A tyrosine on a helix of chorismate mutase from Gloeobacterales marked the site studied here, a mostly helical surface where leucines lay among threonines and glutamates. A nanobody directed at this site was mutated in successive designs, each made from and compared with the best so far, called the template. All structures and outcomes were computational estimates, and none was measured.

Target sequence: MGWRLCGIRGATTVSDNGIATVEQAVLELLTTMQERNHFAASEISSAIFTTTPDLTTIFPSQVARKYLPGWEYVPLLDLAQLPVHGSLPSCIRVLLQVNCEKAQADIHHVYLRSAQNLRPDLL

Starting nanobody: QVQLQESGGGLVAAGGSLRLSCAASGNISDILVMGWYRQAPGKERELVASILAEISRNYADSVKGRFTISRDNAKNTVYLAMASLKPEDTAVYYCAAGRYGGDFESQKRPELYDYWGQGTQVTVSS

The predicted pose of the binder on its target:
């Protein structure tokens, strides 16, 4: 089986817009994605984060770069989440593109805290 | 490749305090989570406290408010400060370290941890 690009999606929520609160949630999310899918940071081609407009204190990408080994070389973007009426607030989403040997159907997407409500069919 | 050495156990009266230390040495650059487990006679090993990426701390419900985990990165040492000790806290305490993190449910799984210390006995007398 050759190497291929796999997409891995994750989401979580925070209780407030505090820097430490956001840091802890991002670390929990990213490390859970790595644990459940067994990839190293060196295998990540890119990472795209979104935050809802109420999250204004820190970039999720800065958390990954500061605290996670090997993430200093990962290409990262932080984007604004579309503010659709009724959508989940205080939410951080991430899309990882990872070089892996797994089939896309075998990837474990990760939805933590209140973000579990986004994909109840994956529970 | 990673060695963990616990110290600080012993006998203490109920209500007393102890501080456990776990020194990590060897090829530690990949270690992301460190934690303390305990095993009482006749019981399964259980996670007591963990620290992820130096800043995210989690505790078992039975020890919240009484135990504090901390890390000194300069010494590559993790501590468990135990206060208001109860006879129920009597157990062998093990230091553990792993390359993966995750949420607290993941951190409770012994399989997350690649390296284990030999254990240090804590005995709390009534």
């Amino acid at each position: 089986m050759g190497w291929r690009l796999c997409g891995i999606r994750g989401a979580t929520t925070v209780s407030d817009n505090g820097i430490a609160t956001v840091e802890q949630a991002v670390l929990e999310l990213l490390t859970t994605m790595q644990e459940r899918n067994h990839f190293a940071a060196s295998e990540i081609s890119s990472a795209i984060f979104t935050t809802t407009p109420d999250l204004t204190t820190i970039f999720p990408s800065q958390v990954a770069r500061k605290y996670l080994p090997g993430w200093e070389y990962v290409p990262l973007l932080d984007l604004a989440q579309l503010p659709v009426h009724g959508s989940l607030p205080s939410c951080i989403r991430v899309l990882l593109q990872v070089n892996c040997e797994k089939a896309q159907a075998d990837i474990h997407h990760v939805y933590l805290r209140s973000a579990q409500n986004l994909r109840p069919d994956l529970l | 490749q990673v060695q963990l050495q616990e110290s600080g156990g012993g006998l203490v009266a109920a209500g007393g305090s102890l501080r456990l230390s776990c020194a990590a040495s060897g090829n530690i650059s990949d270690i992301l989570v460190m934690g303390w487990y305990r095993q009482a006679p006749g019981k399964e090993r259980e996670l007591v406290a963990s620290i992820l990426a130096e800043i995210s701390r989690n505790y078992a419900d039975s020890v919240k408010g009484r135990f504090t985990i901390s890390r000194d990165n300069a010494k590559n040492t993790v501590y468990l400060a135990m206060a208001s000790l109860k006879p129920e806290d009597t157990a062998v305490y093990y230091c553990a370290a792993g390359r993966y993190g995750g949420d607290f449910e993941s951190q409770k799984r012994p399989e997350l941890y690649d390296y284990w210390g030999q254990g240090t006995q804590v005995t709390v007398s009534s």

Residues were numbered sequentially along each chain, not by an antibody scheme. Initially, the nanobody's CDR1 loop placed Leu32 against target Thr31 and Leu68, while Ala53 and Ile55 of CDR2 met target Leu27 and Tyr67. CDR3 lay along the target from Glu28 to Arg36.

## Design 1: Arg99Lys and Asp103Thr

The CDR3 mutations Arg99Lys and Asp103Thr had a positive predicted effect, and both entered the template. Asp103 had formed a salt bridge with target Arg36 but sat close to the like charge of Glu28. Threonine gave up the bridge, kept the backbone hydrogen bond to target Thr32, and rested against target Glu28 and Leu112. Relief of repulsion was a plausible cause, although Lys99, without a stable contact, could also have contributed.

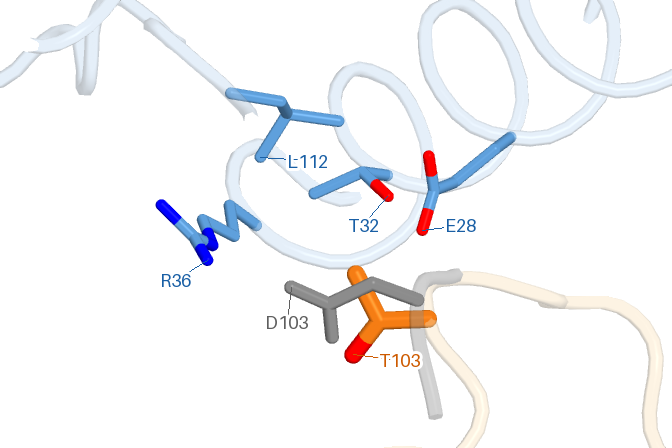
Asp103Thr, with the old side chain in gray, the new in orange, and target Glu28, Thr32, Arg36 and Leu112 in blue. Each close-up shows one of several predicted models, with close polar atoms joined by dashes; the discussion ignores those that don't recur across predictions.

## Design 2: Ala53Val and Arg109Tyr

Ala53Val with Arg109Tyr was computed to be unfavorable. In CDR2, the bulkier valine met target Tyr67 instead of Leu27, which nanobody Leu52 now reached. In CDR3, the uncharged tyrosine lost arginine's salt bridge to target Glu35 and found no lasting partner. Either change could have been responsible, and neither was kept.

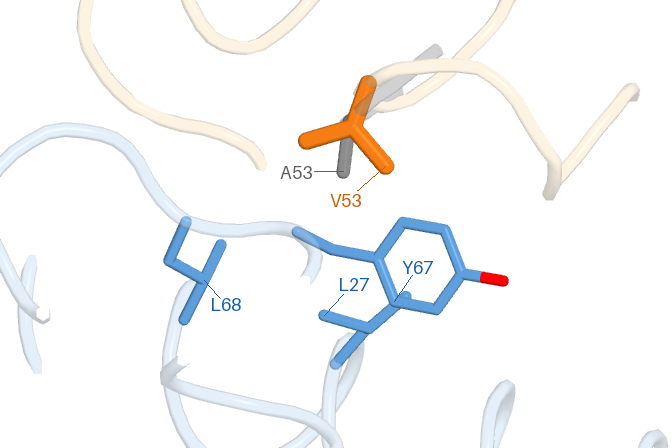
Ala53Val beside target Leu27, Tyr67 and Leu68.

## Design 3: Ile55Leu and Gly102Tyr

For Ile55Leu and Gly102Tyr, the predicted effect was strongly negative. Ile55 had lain against target Leu27 and Tyr67, and the backbone of Gly102 in CDR3 had hydrogen-bonded to target Thr31. The variant could not be placed reliably, so altered packing and crowding of that backbone remained conjectures.

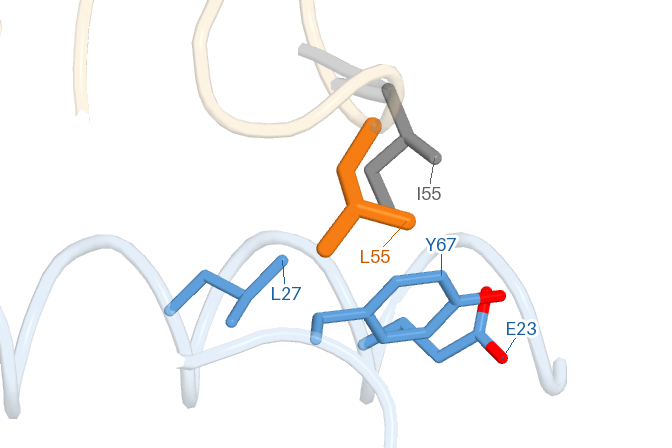
Ile55Leu laid onto the template's pose, with target Glu23, Leu27 and Tyr67.

## Design 4: Tyr100Phe and Ser106Leu

Together, Tyr100Phe and Ser106Leu in CDR3 were computed to be about neutral, and the template stood. Tyr100 had contacted target Gln34, Glu35 and His38, whereas phenylalanine, lacking the hydroxyl, only grazed Glu35. Leu106 pressed on that glutamate more than serine had, and nanobody Arg109 lost its salt bridge. Gains and losses may have cancelled.

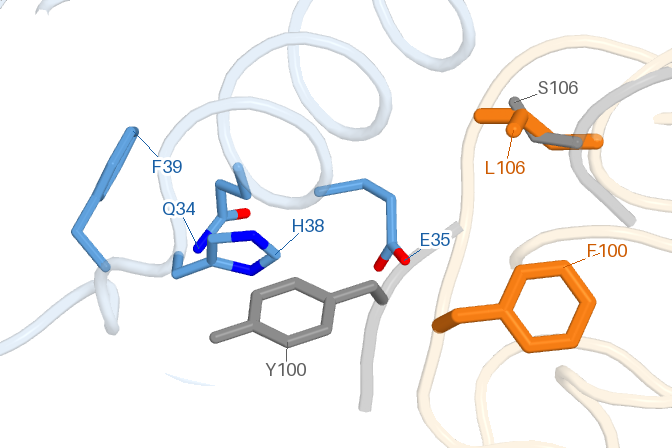
Tyr100Phe and Ser106Leu with target Gln34, Glu35, His38 and Phe39.

## Design 5: Ile55Phe and Thr103Ser

Combining Ile55Phe with Thr103Ser had a large negative predicted effect. No dependable binding geometry emerged. The aromatic ring may have fitted poorly where isoleucine met target Leu27 and Tyr67, while serine lacked a methyl group that may have helped threonine cover target Glu28 and Leu112.

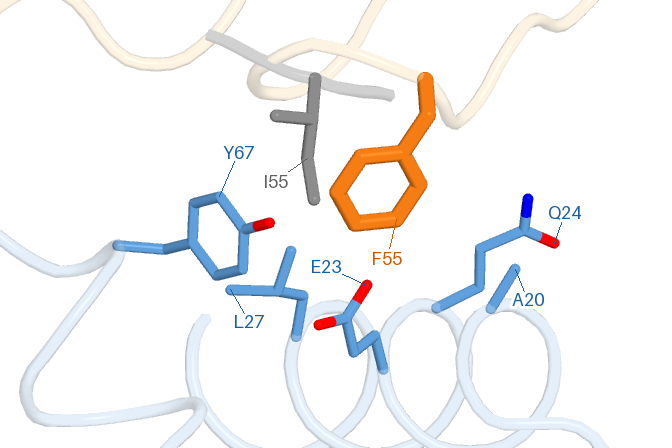
Ile55Phe among target Ala20, Glu23, Gln24, Leu27 and Tyr67.

## Design 6: Ser29Gly and Ser56Thr

Ser29Gly and Ser56Thr were computed to be favorable and were carried forward. In CDR1, position 29 only brushed target Pro69, both before and after. In CDR2, Thr56 settled against target Gln24, where serine had made no persistent contact. The added methyl group offered the simplest explanation, although glycine's backbone freedom might also have helped.

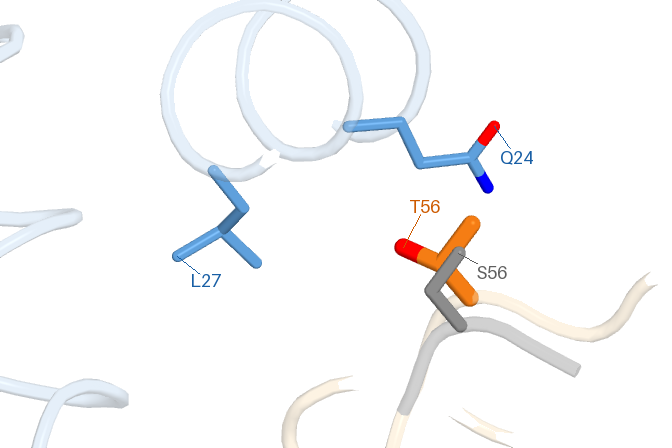
Ser56Thr near target Gln24 and Leu27.

## Design 7: Ile55Ala and Tyr100Phe

The predicted effect of Ile55Ala with Tyr100Phe was strongly negative. In the template, Ile55 touched target Glu23, Leu27 and Tyr67, and Tyr100 touched target Gln34, Glu35 and His38; the variant's position was uncertain. Because Tyr100Phe had been tolerated in design 4, albeit with another partner, suspicion fell mainly on the loss of isoleucine's hydrophobic bulk.

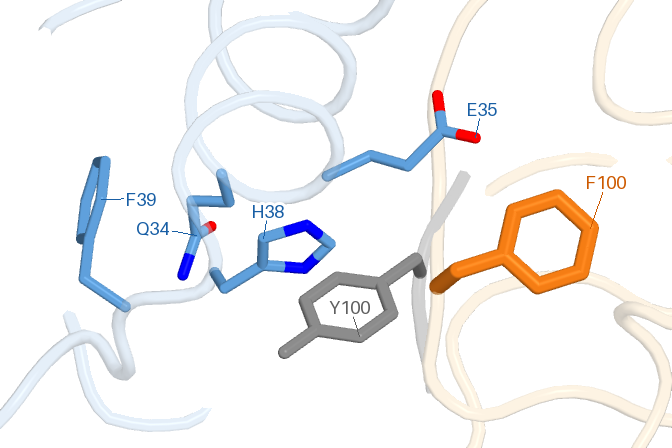
Tyr100Phe beside target Gln34, Glu35, His38 and Phe39.

## Design 8: Ile55Leu and Gly102Glu

Paired with Gly102Glu, Ile55Leu was computed to be highly unfavorable. The modelled complex was too uncertain to supply new contacts. Leucine branches differently from isoleucine and may have matched target Leu27 and Tyr67 less well. Glutamate added bulk and negative charge near an acidic helix, where glycine's backbone had bonded to target Thr31.

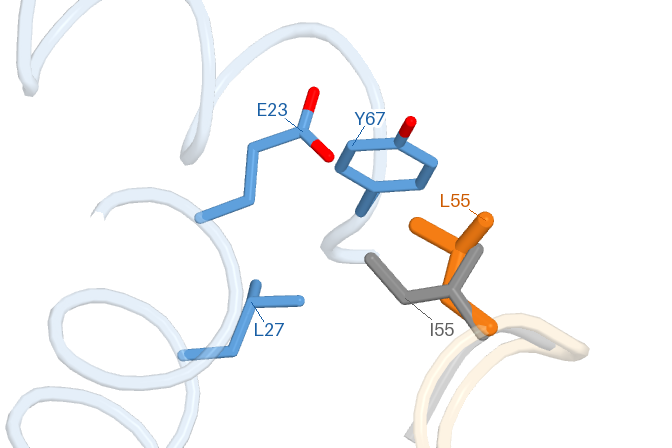
Ile55Leu superimposed on the template's pose, near target Glu23, Leu27 and Tyr67.

## Design 9: Gly29Ala and Tyr100His

Gly29Ala and Tyr100His gave a negative predicted effect and were not retained. Alanine, like glycine, scarcely reached target Pro69. Histidine lost tyrosine's contacts with target Gln34, Glu35 and His38, and the nanobody's own Leu112 came away from Glu35. The smaller ring may have left this patch uncovered, with no new contact to compensate.

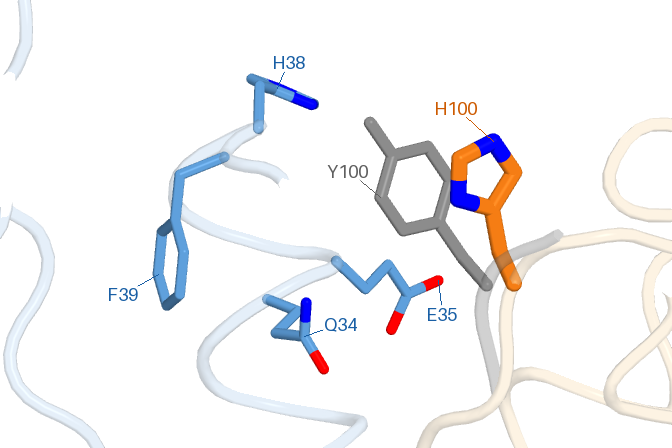
Tyr100His with target Gln34, Glu35, His38 and Phe39.

## Design 10: Gly102Ala and Ser106Leu

The design carrying Gly102Ala and Ser106Leu was computed to be strongly unfavorable. It had no trustworthy placement on the target. Since Leu106 had been accommodated against target Glu35 in design 4, alanine was the likelier cause. Even a methyl group might have obstructed the backbone's approach to target Thr31, or disfavored a conformation open to glycine.

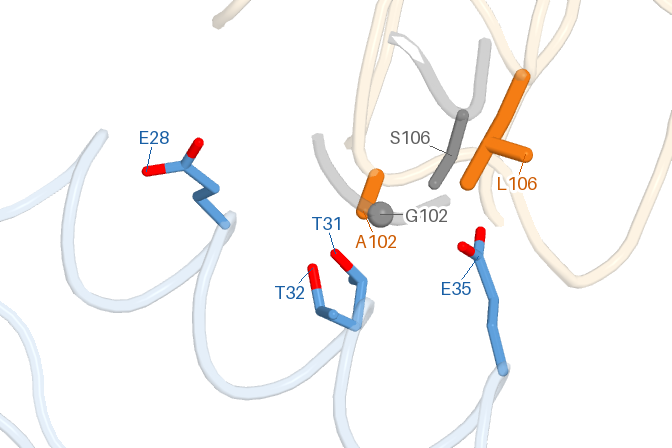
Gly102Ala and Ser106Leu alongside target Glu28, Thr31, Thr32 and Glu35.

## Design 11: Ile55Tyr and Ser106Asp

Ile55Tyr and Ser106Asp produced a large negative predicted effect. The interface could not be modelled with confidence. Tyrosine may have been ill shaped for isoleucine's place on target Glu23, Leu27 and Tyr67, and aspartate may have been repelled by target Glu35, which serine had lightly touched.

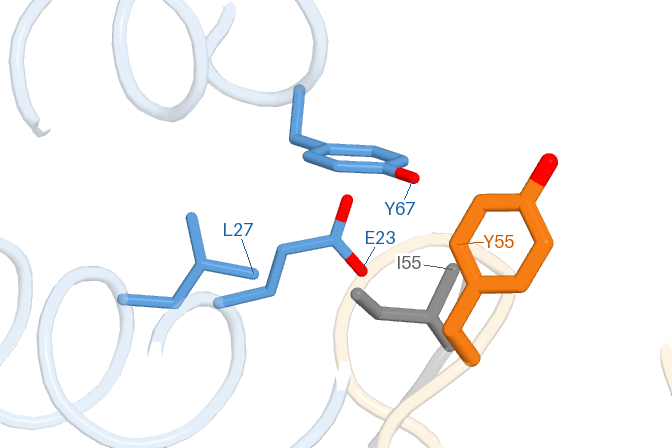
Ile55Tyr laid onto the template's pose, beside target Glu23, Leu27 and Tyr67.

## Design 12: Gly29Arg and Thr56Val

With Gly29Arg and Thr56Val, the predicted effect was roughly neutral, leaving the template unchanged. Arginine, like glycine, only skimmed target Pro69. Valine kept threonine's contact with target Gln24 and also reached Leu27, suggesting that a small branched shape mattered more at position 56 than a hydroxyl.

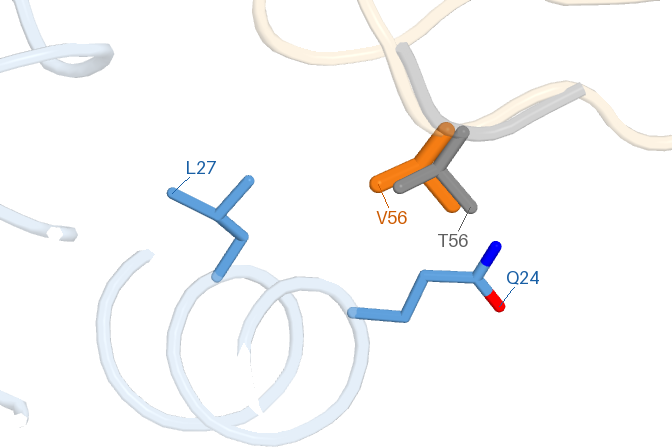
Thr56Val next to target Gln24 and Leu27.

## Design 13: Ala53Pro and Ile55Leu

Within CDR2, Ala53Pro and Ile55Leu were computed to be highly unfavorable. Both original residues had rested on target Leu27, and no reliable arrangement replaced theirs. Proline could have distorted the loop, but every design containing Leu55 had fared similarly, casting doubt on even this conservative exchange.

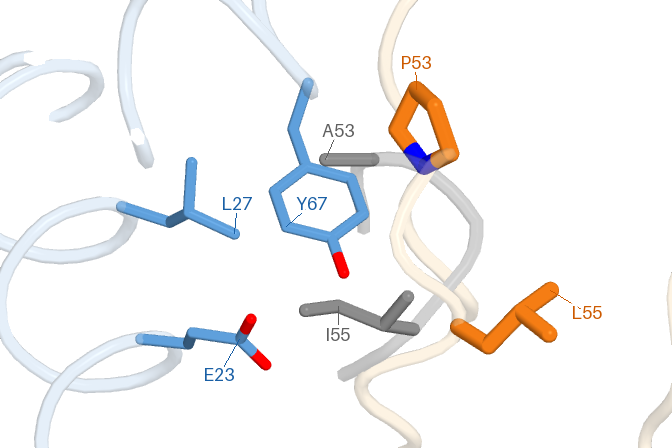
Ala53Pro and Ile55Leu overlaid on the template's pose, with target Glu23, Leu27 and Tyr67.

## Design 14: Gly101Gln and Arg109Met

Introducing Gly101Gln and Arg109Met into CDR3 had a strongly negative predicted effect. Gly101 had made glancing contact with target Thr31, and Arg109 had paired with target Glu35; the new contacts could not be established. Methionine cannot form that salt bridge, but design 4 had lost it without net cost, so glutamine may have disturbed the loop.

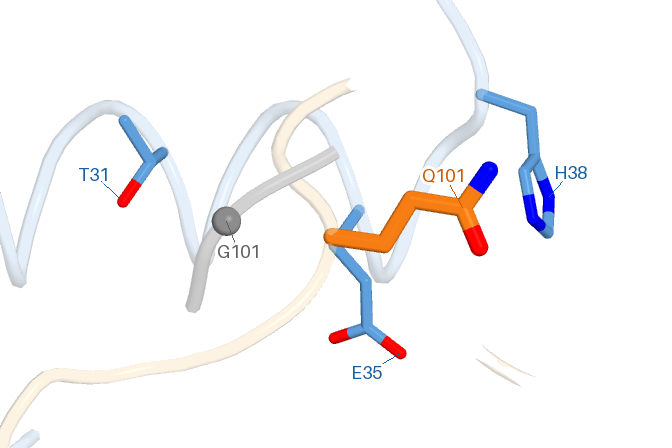
Gly101Gln laid onto the template's pose, near target Thr31, Glu35 and His38.

## Design 15: Thr56Gln and Gly102Tyr

Thr56Gln plus Gly102Tyr was computed to be very unfavorable. Without a credible model of the complex, the former contacts with target Gln24 and Thr31 could not be followed. The result was consistent with a need for glycine at position 102, although the longer side chain at 56 might have added to the cost.

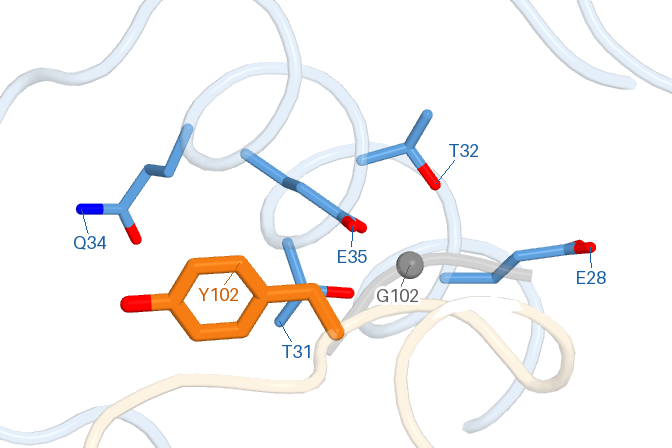
Gly102Tyr among target Glu28, Thr31, Thr32, Gln34 and Glu35.

## Design 16: Leu32Lys and Thr56Ala

For Leu32Lys and Thr56Ala, the predicted effect was large and negative. Leu32 had leaned on target Thr31 and Thr56 on target Gln24, but the variant's orientation was unresolved. A long, charged lysine may have suited the first contact poorly, and alanine may have been too short for the second.

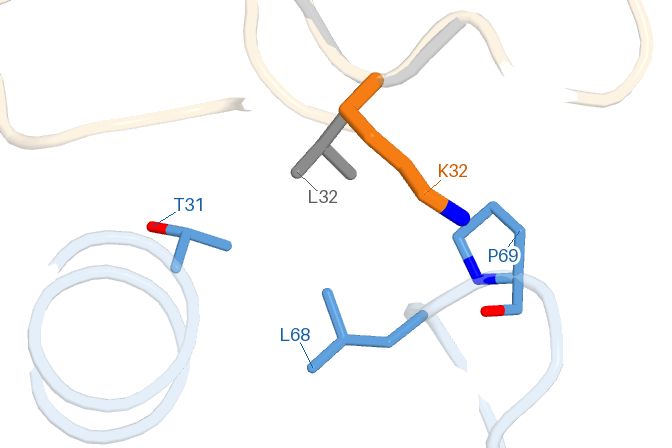
Leu32Lys superimposed on the template's pose, with target Thr31, Leu68 and Pro69.

## Design 17: Leu32Asn and Tyr113Trp

Leu32Asn and Tyr113Trp were computed to be favorable, and both were kept. Asparagine preserved leucine's contact with target Thr31, while CDR3 position 113 had no steady partner before or after. Elsewhere, nanobody Leu52 gained contact with target Leu27. Target Glu35 acquired a hydrogen bond from nanobody Ser106 but lost its contacts with nanobody Arg109 and Leu112. The mutated residues' own contacts did not explain the gain, which may have come from this rearrangement.

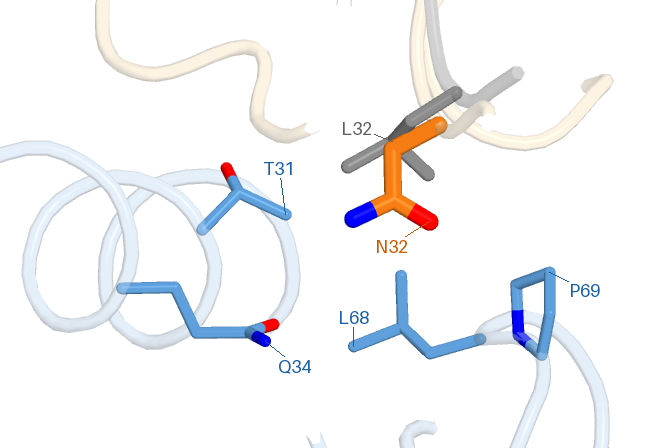
Leu32Asn beside target Thr31, Gln34, Leu68 and Pro69.

## What the predictions favored

Design 17 was the best overall, with a confidently modelled interface computed to be far more favorable than the starting one. It carried Ser29Gly, Leu32Asn, Ser56Thr, Arg99Lys, Asp103Thr and Tyr113Trp.

Final nanobody: QVQLQESGGGLVAAGGSLRLSCAASGNIGDINVMGWYRQAPGKERELVASILAEITRNYADSVKGRFTISRDNAKNTVYLAMASLKPEDTAVYYCAAGKYGGTFESQKRPELWDYWGQGTQVTVSS

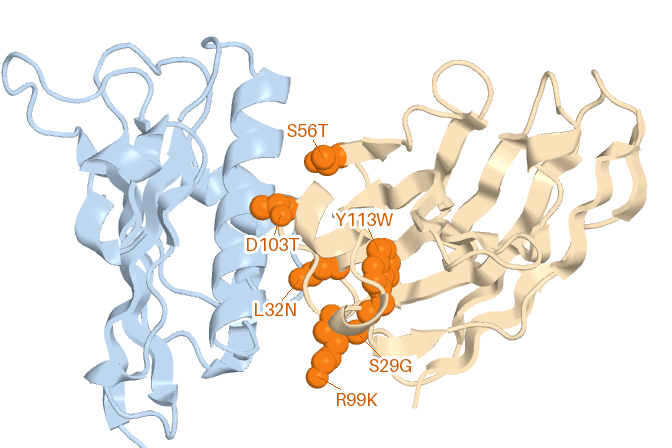
The whole final complex, with the target in pale blue, the nanobody in pale orange, and side chains that differ from the start as orange spheres.

Because mutations came in pairs, preferences at single positions remained inferences. In CDR2, the predictions favored a hydrophobic group of Leu52, Ala53 and Ile55 around target Leu27, with the isoleucine also reaching Glu23 and Tyr67. A small branched residue, threonine or valine, suited position 56 against target Gln24. In CDR1, asparagine or leucine at 32 served against target Thr31, while position 29 appeared peripheral.

In CDR3, they favored glycine at 102 for its backbone bond to target Thr31, uncharged threonine at 103 beside target Glu28, and tyrosine at 100 across target Gln34, Glu35 and His38. Serine at 106 could hydrogen-bond to target Glu35, and a salt bridge there appeared dispensable. The predictions argued most consistently against replacing nanobody Ile55 or Gly102, and more tentatively against enlarging Ala53 or Gly101, replacing Arg109, or bringing negative charge close to the target's glutamates.